Mutating a minibinder against a Rhodococcus wratislaviensis nitroreductase

The target is a nitroreductase from Rhodococcus wratislaviensis.

Target sequence: MVSKYSASPLESVRDHVARYESSDGADGYERRGFQCIILTHIGRRSGLLRKSPLMKVVLEGQYILVASFAGQEHNPLWVDNVLTNSFVQIQDQDEIISTSARLTNGCERESAWRAAVAAYPPYAEYQRRTSREFPLFTCQPRPGEHRGR

Starting binder sequence: MKNMTKEELKKFVKQIAPSGNPIYLHEAVDSYDYEQLKNVEKLLIEILNSGEAGGYKIFYEFFLEEVRERLK

The predicted pose of the binder on its target:
């Protein structure tokens, strides 16, 4: 059974998702030289699908999910959802892929962090303002979900 | 568009800061004309100085930096 979508209570998030999806990213992908993807994840309590626009970060062909924002003491709610259920979808413009998200550590995290800062330099300032280390996930395509295109 | 009131600015922050995505702030600041930028700068300074920023203090600081970059 396909999980039902539950729209964000935040108007900007709802609007961004709606515009992005209805235009295959033509509206909502690129803003001010920064690029966004849509993360679809499963609510850990509800089982409902949730969608979160995130800054696009790619390292060696894999998407990196960055759990940050200025001044907040807690991770965004999508982090707990992804830790509970690692199966996520990523929409990048007109491409939708099913992946398994995995928390990075050690040298892998260091490389992912450098990619994140290269994609959106203010992440470095955000990290300096808080003692909370931002979770970074790498996303691996699931076997058998992709056909040759 | 008319100048934002302090209460409207606080409401705006509550709508975008929890998203965890800074693009919404960039879009808003880029849409402001010079008079709107001056008005928002004044309000941000007031909110930061008065302690009204609360748990959004770092977000308000980033917001002020973005506004000031456009005023230079």
């Amino acid at each position: 059974m396909v999980s039902k979508y539950s729209a964000s209570p935040l108007e900007s998030v709802r609007d961004h998702v709606a515009r992005y999806e209805s235009s295959d990213g033509a509206d909502g992908y690129e803003r001010r030289g920064f690029q966004c993807i849509i993360l679809t994840h499963i609510g850990r309590r509800s089982g409902l699908l949730r969608k979160s626009p995130l800054m696009k970060v790619v390292l060696e062909g894999q998407y990196i999910l960055v759990a940050s924002f200025a001044g907040q003491e807690h991770n965004p709610l999508w982090v707990d959802n992804v830790l509970t259920n690692s199966f996520v979808q990523i929409q990048d413009q007109d491409e939708i892929i099913s992946t398994s998200a995995r928390l990075t550590n050690g040298c892998e995290r260091e490389s992912a962090w450098r990619a994140a800062v290269a994609a959106y330099p203010p992440y470095a300032e955000y990290q300096r303002r808080t003692s909370r280390e931002f979770p970074l996930f790498t996303c691996q395509p699931r076997p058998g979900e992709h056909r040759g295109r | 568009m008319k100048n934002m009131t302090k209460e409207e600015l606080k409401k705006f922050v509550k709508q975008i800061a929890p998203s965890g995505n800074p693009i919404y702030l960039h879009e808003a600041v880029d849409s402001y004309d010079y008079e709107q930028l001056k008005n928002v700068e004044k309000l941000l300074i007031e909110i930061l100085n008065s302690g009204e920023a609360g748990g959004y203090k770092i977000f308000y600081e980033f917001f002020l930096e973005e506004v000031r970059e456009r005023l230079k």

All structures and binding effects described here are computed predictions, and none has been measured.

The first candidate combines Q15N, E27R and E61V, and it is predicted to strengthen binding relative to the starting design. On the binder's second helix, position 27 trades a salt bridge with target R31 for one with target D15, though the new arginine lies near the positive charges of target R19 and R31. N15, on the first helix, loses the glutamine's hydrogen bond to the target E11 backbone, and V61, on the fourth, gives up a salt bridge with target R129. Binder I23 gains contact with target M55. These exchanges do not readily explain the gain, but all three mutations carry forward, and this design becomes the reference.

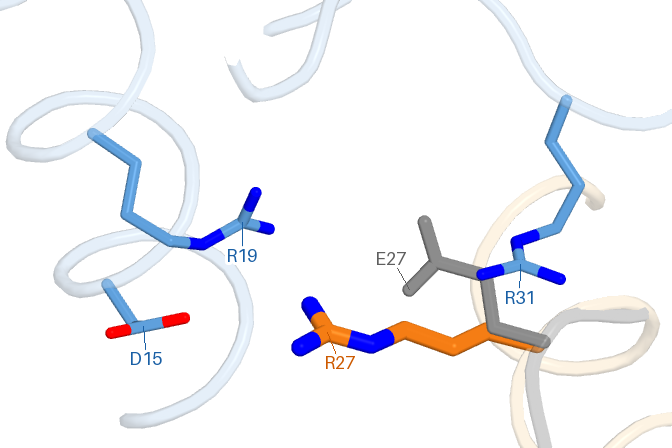
E27R beside target D15, R19 and R31, with the old side chain in gray, the new one in orange and target residues in blue. Throughout, dashed lines are the polar contacts of just the one model drawn; the text follows the consensus of the predictions, so the two can differ.

N15D, made on that reference, is also predicted to strengthen binding. Where asparagine only brushed target L10, E11 and S12, aspartate settles against L10 and E11 and hydrogen-bonds to the backbone of E11 and S12 and to the S12 side chain. Target E11 and S12 begin a helix, where exposed backbone NH groups welcome a short carboxylate, so the aspartate probably acts as a helix cap. Although binder G20 loses a backbone hydrogen bond to target S68, this is the new reference.

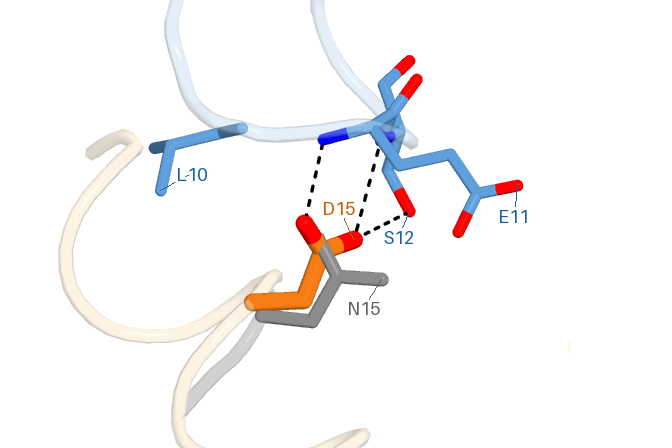
N15D with target L10, E11 and S12.

Next come P18V, I23L and R27E, which together are predicted to weaken binding greatly. E27 recovers its salt bridge with target R31, and L23 adds target F34 to the isoleucine's contacts. In the first helix, however, V18 hardly reaches target F69, against which the proline rested, and binder D15 loses its hydrogen bonds to the target backbone. The disturbed cap may outweigh the gains, and the reference stays.

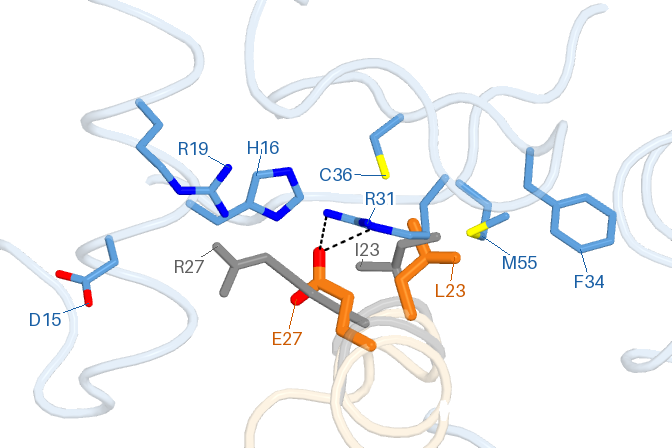
I23L and R27E among target R19, R31, F34, C36 and M55.

With D30E alone, predicted binding is much weaker. The aspartate, on the second helix, forms salt bridges with both R31 and R32 in a target loop. Glutamate keeps the bridge to R31 but merely lies against R32. As the charge is unchanged, the extra methylene probably puts the carboxylate out of position to serve both arginines.

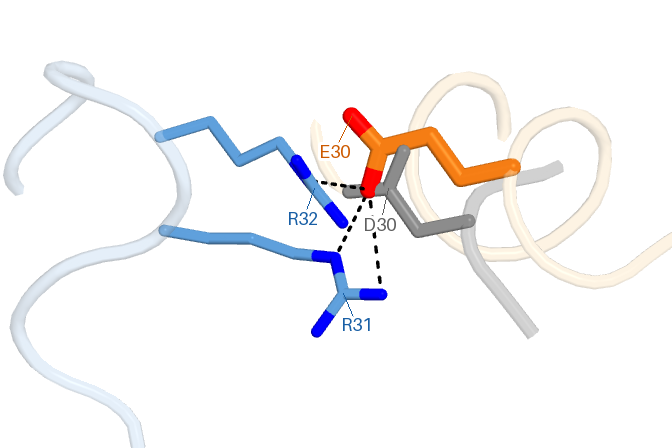
D30E next to target R31 and R32.

The combination of D15K, P18L and F62Q is expected to weaken binding severely. The binder can no longer be placed reliably, so only the old contacts are informative. Lysine cannot accept the hydrogen bonds that binder D15 did, leucine replaces the proline against target F69, and glutamine removes a fourth-helix ring that lay against target A70, E125, Y126 and R129. Any of these could contribute.

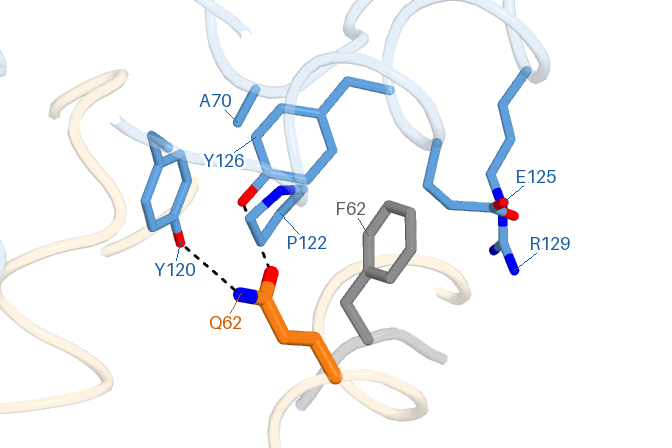
F62Q with target A70, E125, Y126 and R129.

A candidate carrying D15I, I16V and G20N is likewise predicted to weaken binding a great deal, and it yields no trustworthy complex. Binder I16 only grazed target S12, and G20, in the loop after the first helix, sat lightly by target S68, F69 and P76. Losing the cap to a nonpolar isoleucine is the obvious suspect, though asparagine might also strain a turn built around glycine.

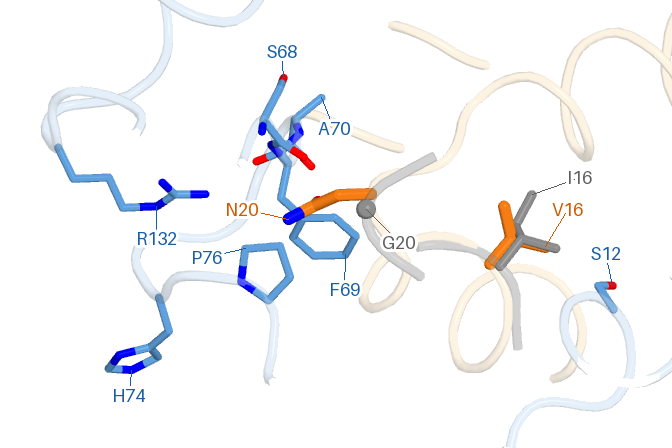
G20N and I16V, overlaid on the reference pose, near target S12, S68, F69 and P76.

Y24F, H26F and R27E, all on the second helix, are predicted to weaken binding sharply. F24 still lies against target S12, V13 and H16 and adds P53, but without a hydroxyl it loses the hydrogen bond to H16. F26 similarly gains target F34 while losing the histidine's hydrogen bond to target Y120. E27 pairs with target R19. The added nonpolar contact may be poor compensation for the lost hydrogen bonds, although the three effects cannot be separated.

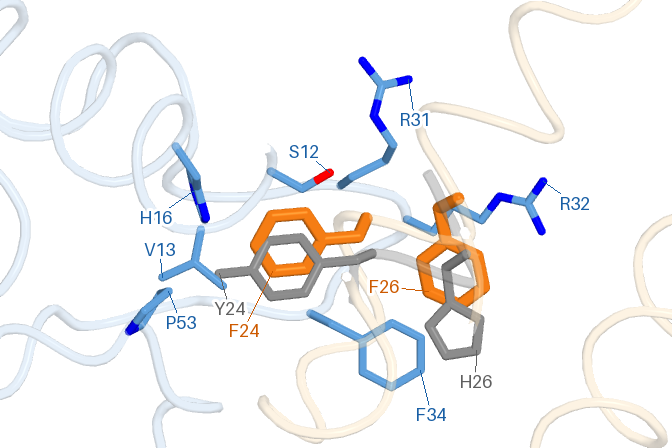
Y24F and H26F with target S12, V13, H16, R31, R32, F34 and P53.

The single mutation I16R brings a large predicted weakening of binding. Arginine makes fuller contact with target S12 than isoleucine did, but it finds no charged partner, and the binder moves on the target. New contacts form along the second helix, while binder D15 loses its hydrogen bonds to the backbone of target E11 and S12. In this setting, the arginine seems to be accommodated at the expense of the cap.

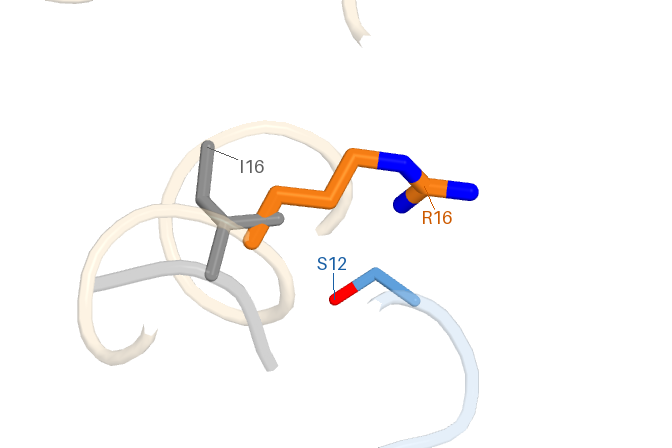
I16R beside target S12.

Introducing P18K, N21K and V61T is predicted to weaken binding drastically, and no dependable placement emerges. The proline's contact with target F69 and the hydrogen bond from binder loop residue N21 to the target P53 backbone are both at stake, whereas V61 scarcely met target R129. Long, charged lysines may fit these sites badly, but the cause is unresolved.

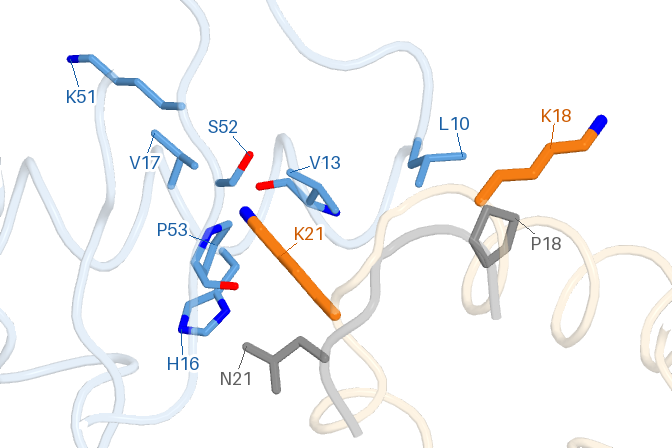
N21K and P18K, superimposed on the reference pose, with target L10, V13, H16 and P53.

The next candidate joins I16R with P18Q and I58T, and it is predicted to strengthen binding. Here R16 forms a salt bridge with target E11, and binder D15 keeps its cap despite lying near that glutamate's negative charge. Q18 rests against target L10 instead of F69. T58, on the fourth helix, largely withdraws from the isoleucine's contacts with target G71 and R129. Binder A17 gains a backbone hydrogen bond to target Q72, and binder P22 moves from target M55 and Y120 toward A70. Since I16R alone fared badly, its value evidently depends on context; perhaps removing the proline lets the first helix adjust. This design becomes the reference, with all three mutations.

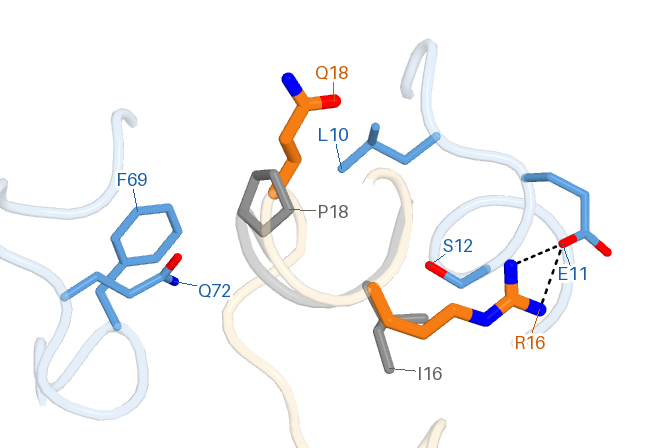
P18Q and I16R with target L10, E11, S12, F69 and Q72.

Against this reference, P22V, H26E and R27K are predicted to weaken binding substantially. The proline that opens the second helix lay against target A70 and Y126, while valine makes only glancing contact with target Y120 and Y126. E26 loses the histidine's contact with target R32 and forms no salt bridge, and K27 pairs with target D27 instead of target D15. Binder Y24 also loses its hydrogen bond to target H16, suggesting a less well seated helix.

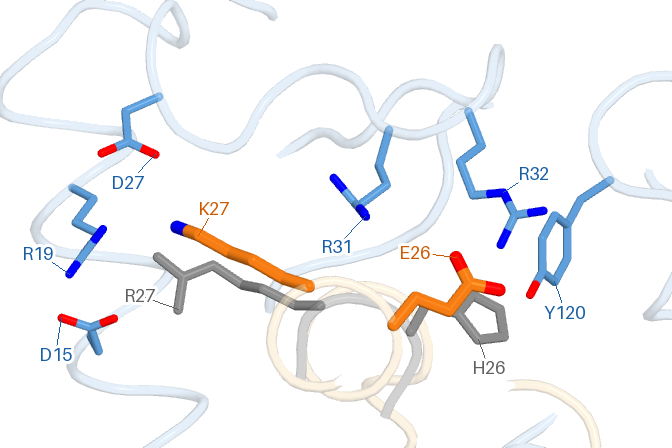
R27K and H26E among target D15, R19, D27, R31 and R32.

F59M, on the fourth helix, is predicted to weaken binding, though not drastically. Phenylalanine covers both A70 and Q72 in a target loop, while methionine reaches only A70. The backbone hydrogen bond from binder A17 to target Q72 goes too, so the broad, rigid ring may help hold that loop against the binder.

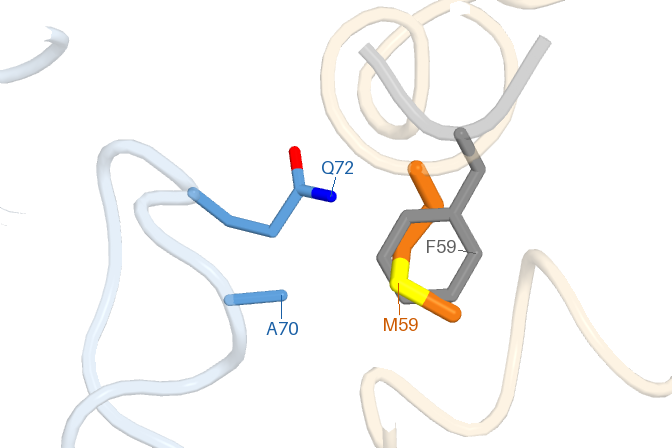
F59M against target A70 and Q72.

When D15S is made alone, predicted binding becomes far weaker, and the model cannot settle on a complex. Serine removes the repulsion with target E11 and can cap helices elsewhere, but it is shorter and uncharged. It probably cannot reproduce the aspartate's hydrogen bonds to target E11 and S12.

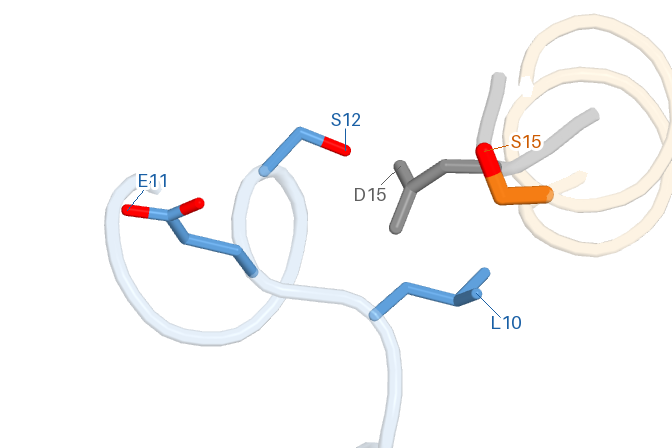
D15S with target L10, E11 and S12.

D15T, D30Y and E65R together are also predicted to weaken binding heavily, again leaving the placement uncertain. This candidate removes both the capping aspartate and the aspartate that bridges target R31 and R32, and each has already proved sensitive to a single mutation. Binder E65 had only marginal contact with target R129, so an arginine there might add repulsion, but its share is unknown.

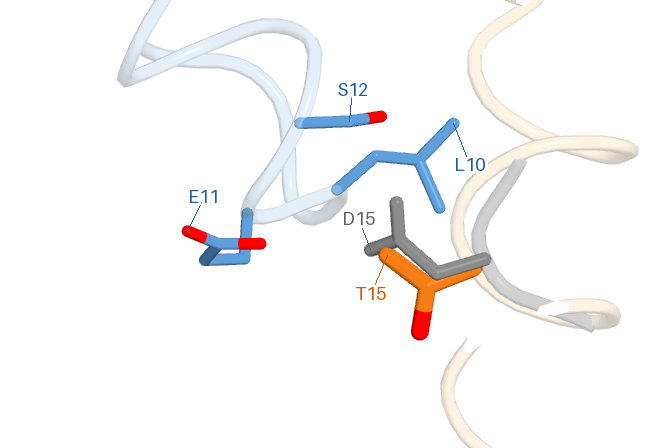
D15T, laid onto the reference pose, beside target L10, E11 and S12.

For Y56R, F59W and E66V, the prediction is a steep weakening of binding, with no credible bound arrangement. Binder Y56, in the loop before the fourth helix, only skimmed target Q72. Tryptophan may be too bulky for the phenylalanine's place against target A70 and Q72, and valine cannot maintain the salt bridge from binder E66 to target R32.

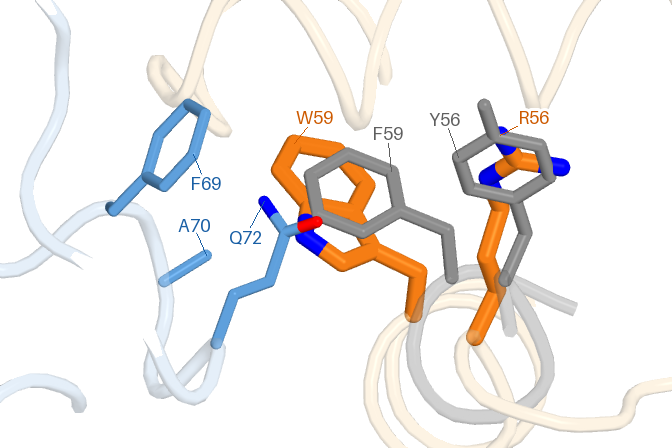
F59W and Y56R near target F69, A70 and Q72.

Combining G20Y, R27D and D30W is predicted to weaken binding considerably, even though the new residues all find partners. Y20 meets target F69, P76 and W78, D27 takes over the salt bridges with target R31 and R32, and W30 lies against R32 and hydrogen-bonds to it through the backbone. But the binder is displaced, and its R16 loses the salt bridge with target E11. The bulky rings may gain their contacts by upsetting the overall fit.

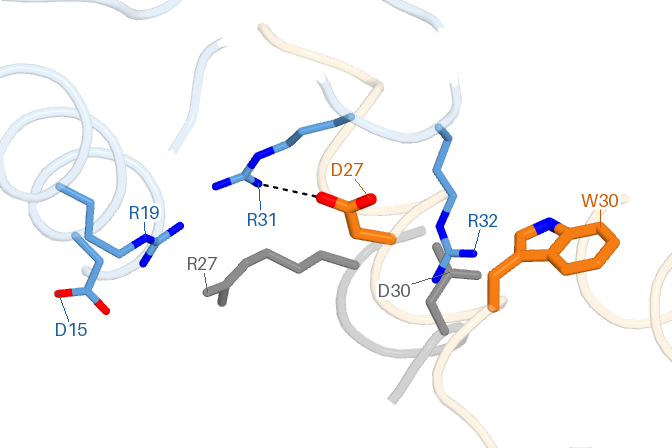
R27D and D30W with target D15, R19, R31 and R32.

A candidate with D15Q, R27E and E66K is predicted to weaken binding markedly. Q15 keeps contact with target L10 but makes none of the capping hydrogen bonds, and binder R16 leaves target E11 and S12. E27 pairs with target R31, while K66 swaps target R32 for E125 and lands near the positive target R129. The loosened first helix is a likely contributor, consistent with the other replacements of the aspartate.

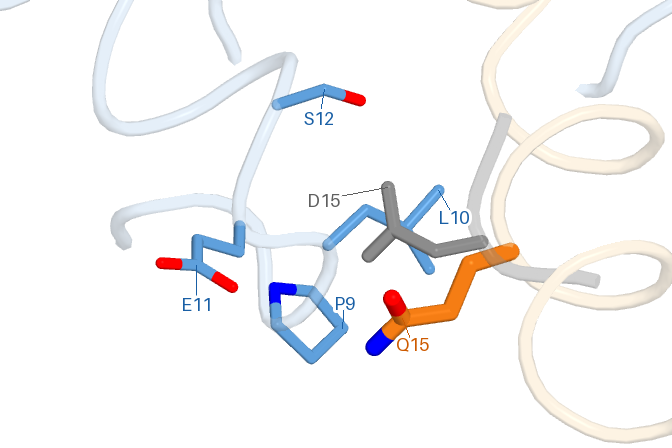
D15Q beside target P9, L10, E11 and S12.

R27Q is predicted to leave binding essentially unchanged, so the reference keeps its arginine. Glutamine still lies against target R31, shedding both the salt bridge with target D15 and the repulsion from target R19 and R31. Those effects may roughly cancel, which suggests that a positive charge here is dispensable.

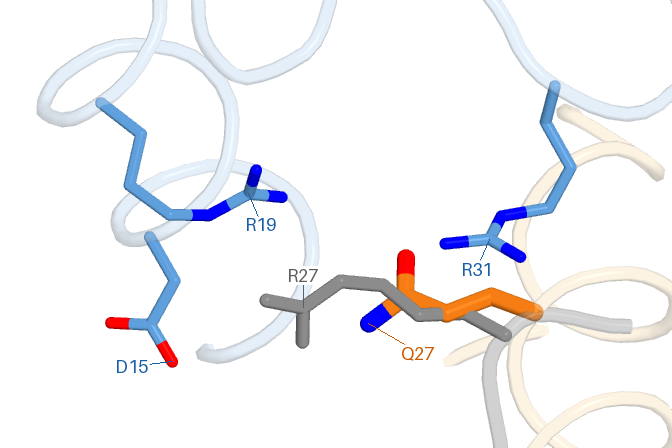
R27Q among target D15, R19 and R31.

Together, I23L, Y24L and D30Q are predicted to weaken binding by a wide margin. L23 keeps target M55 and adds R31, but L24 cannot hydrogen-bond to target H16, and neutral Q30 holds no lasting contact where aspartate bridged target R31 and R32. The binder repositions, and its D15 loses contact with target L10 and its hydrogen bond to the E11 backbone. Removing polar anchors from the second helix plausibly unsettles the first as well.

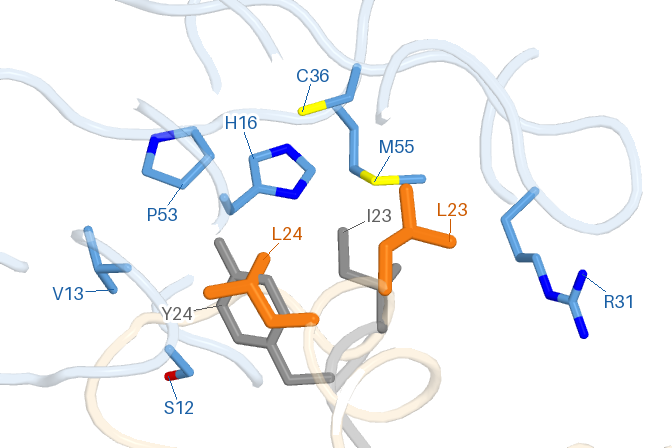
Y24L and I23L with target S12, V13, H16, R31, P53 and M55.

The best design overall is therefore the reference established by I16R, P18Q and I58T, which also carries Q15D, E27R and E61V relative to the start. It is predicted to bind far more strongly than the starting design, and its interface is modelled with confidence.

Final binder sequence: MKNMTKEELKKFVKDRAQSGNPIYLHRAVDSYDYEQLKNVEKLLIEILNSGEAGGYKTFYVFFLEEVRERLK

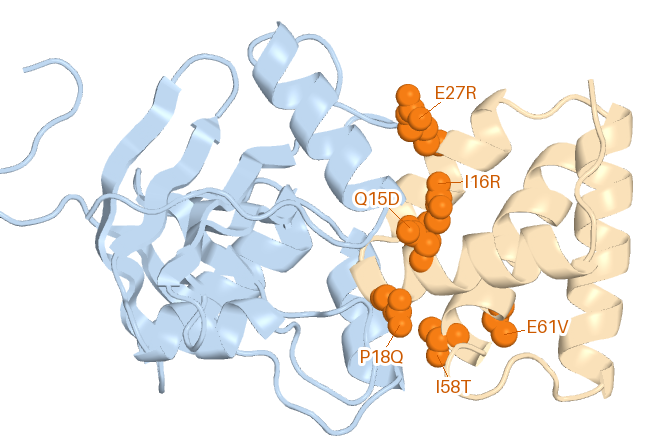
The final complex, with the target in pale blue, the binder in pale orange and the side chains that differ from the start as orange spheres.

For this target, the predictions most clearly favor short carboxylates in precise places: binder D15 to cap the target helix at E11 and S12, and binder D30 to bridge target R31 and R32. Even serine or asparagine at the former, or glutamate at the latter, does worse. Binder F59 is preferred to methionine against target A70 and Q72. Binder R16 pairs usefully with target E11, but it is favored only in the company of Q18 and T58.

The rest of the modelled interface rests on binder N21 hydrogen-bonding to the target P53 backbone, P22 and F62 against target Y126, I23 against target M55, Y24 hydrogen-bonding to target H16, H26 against the target's arginine pair, and E66 pairing with target R32. These were changed only in combinations, so the case for keeping each is less direct. Binder position 27 accepts arginine or glutamine; acidic residues there appear in poorer designs, though never as a lone mutation. Above all, the predictions argue against adding bulk or nonpolar contact where it costs a hydrogen bond or pulls the binder's first helix off the cap.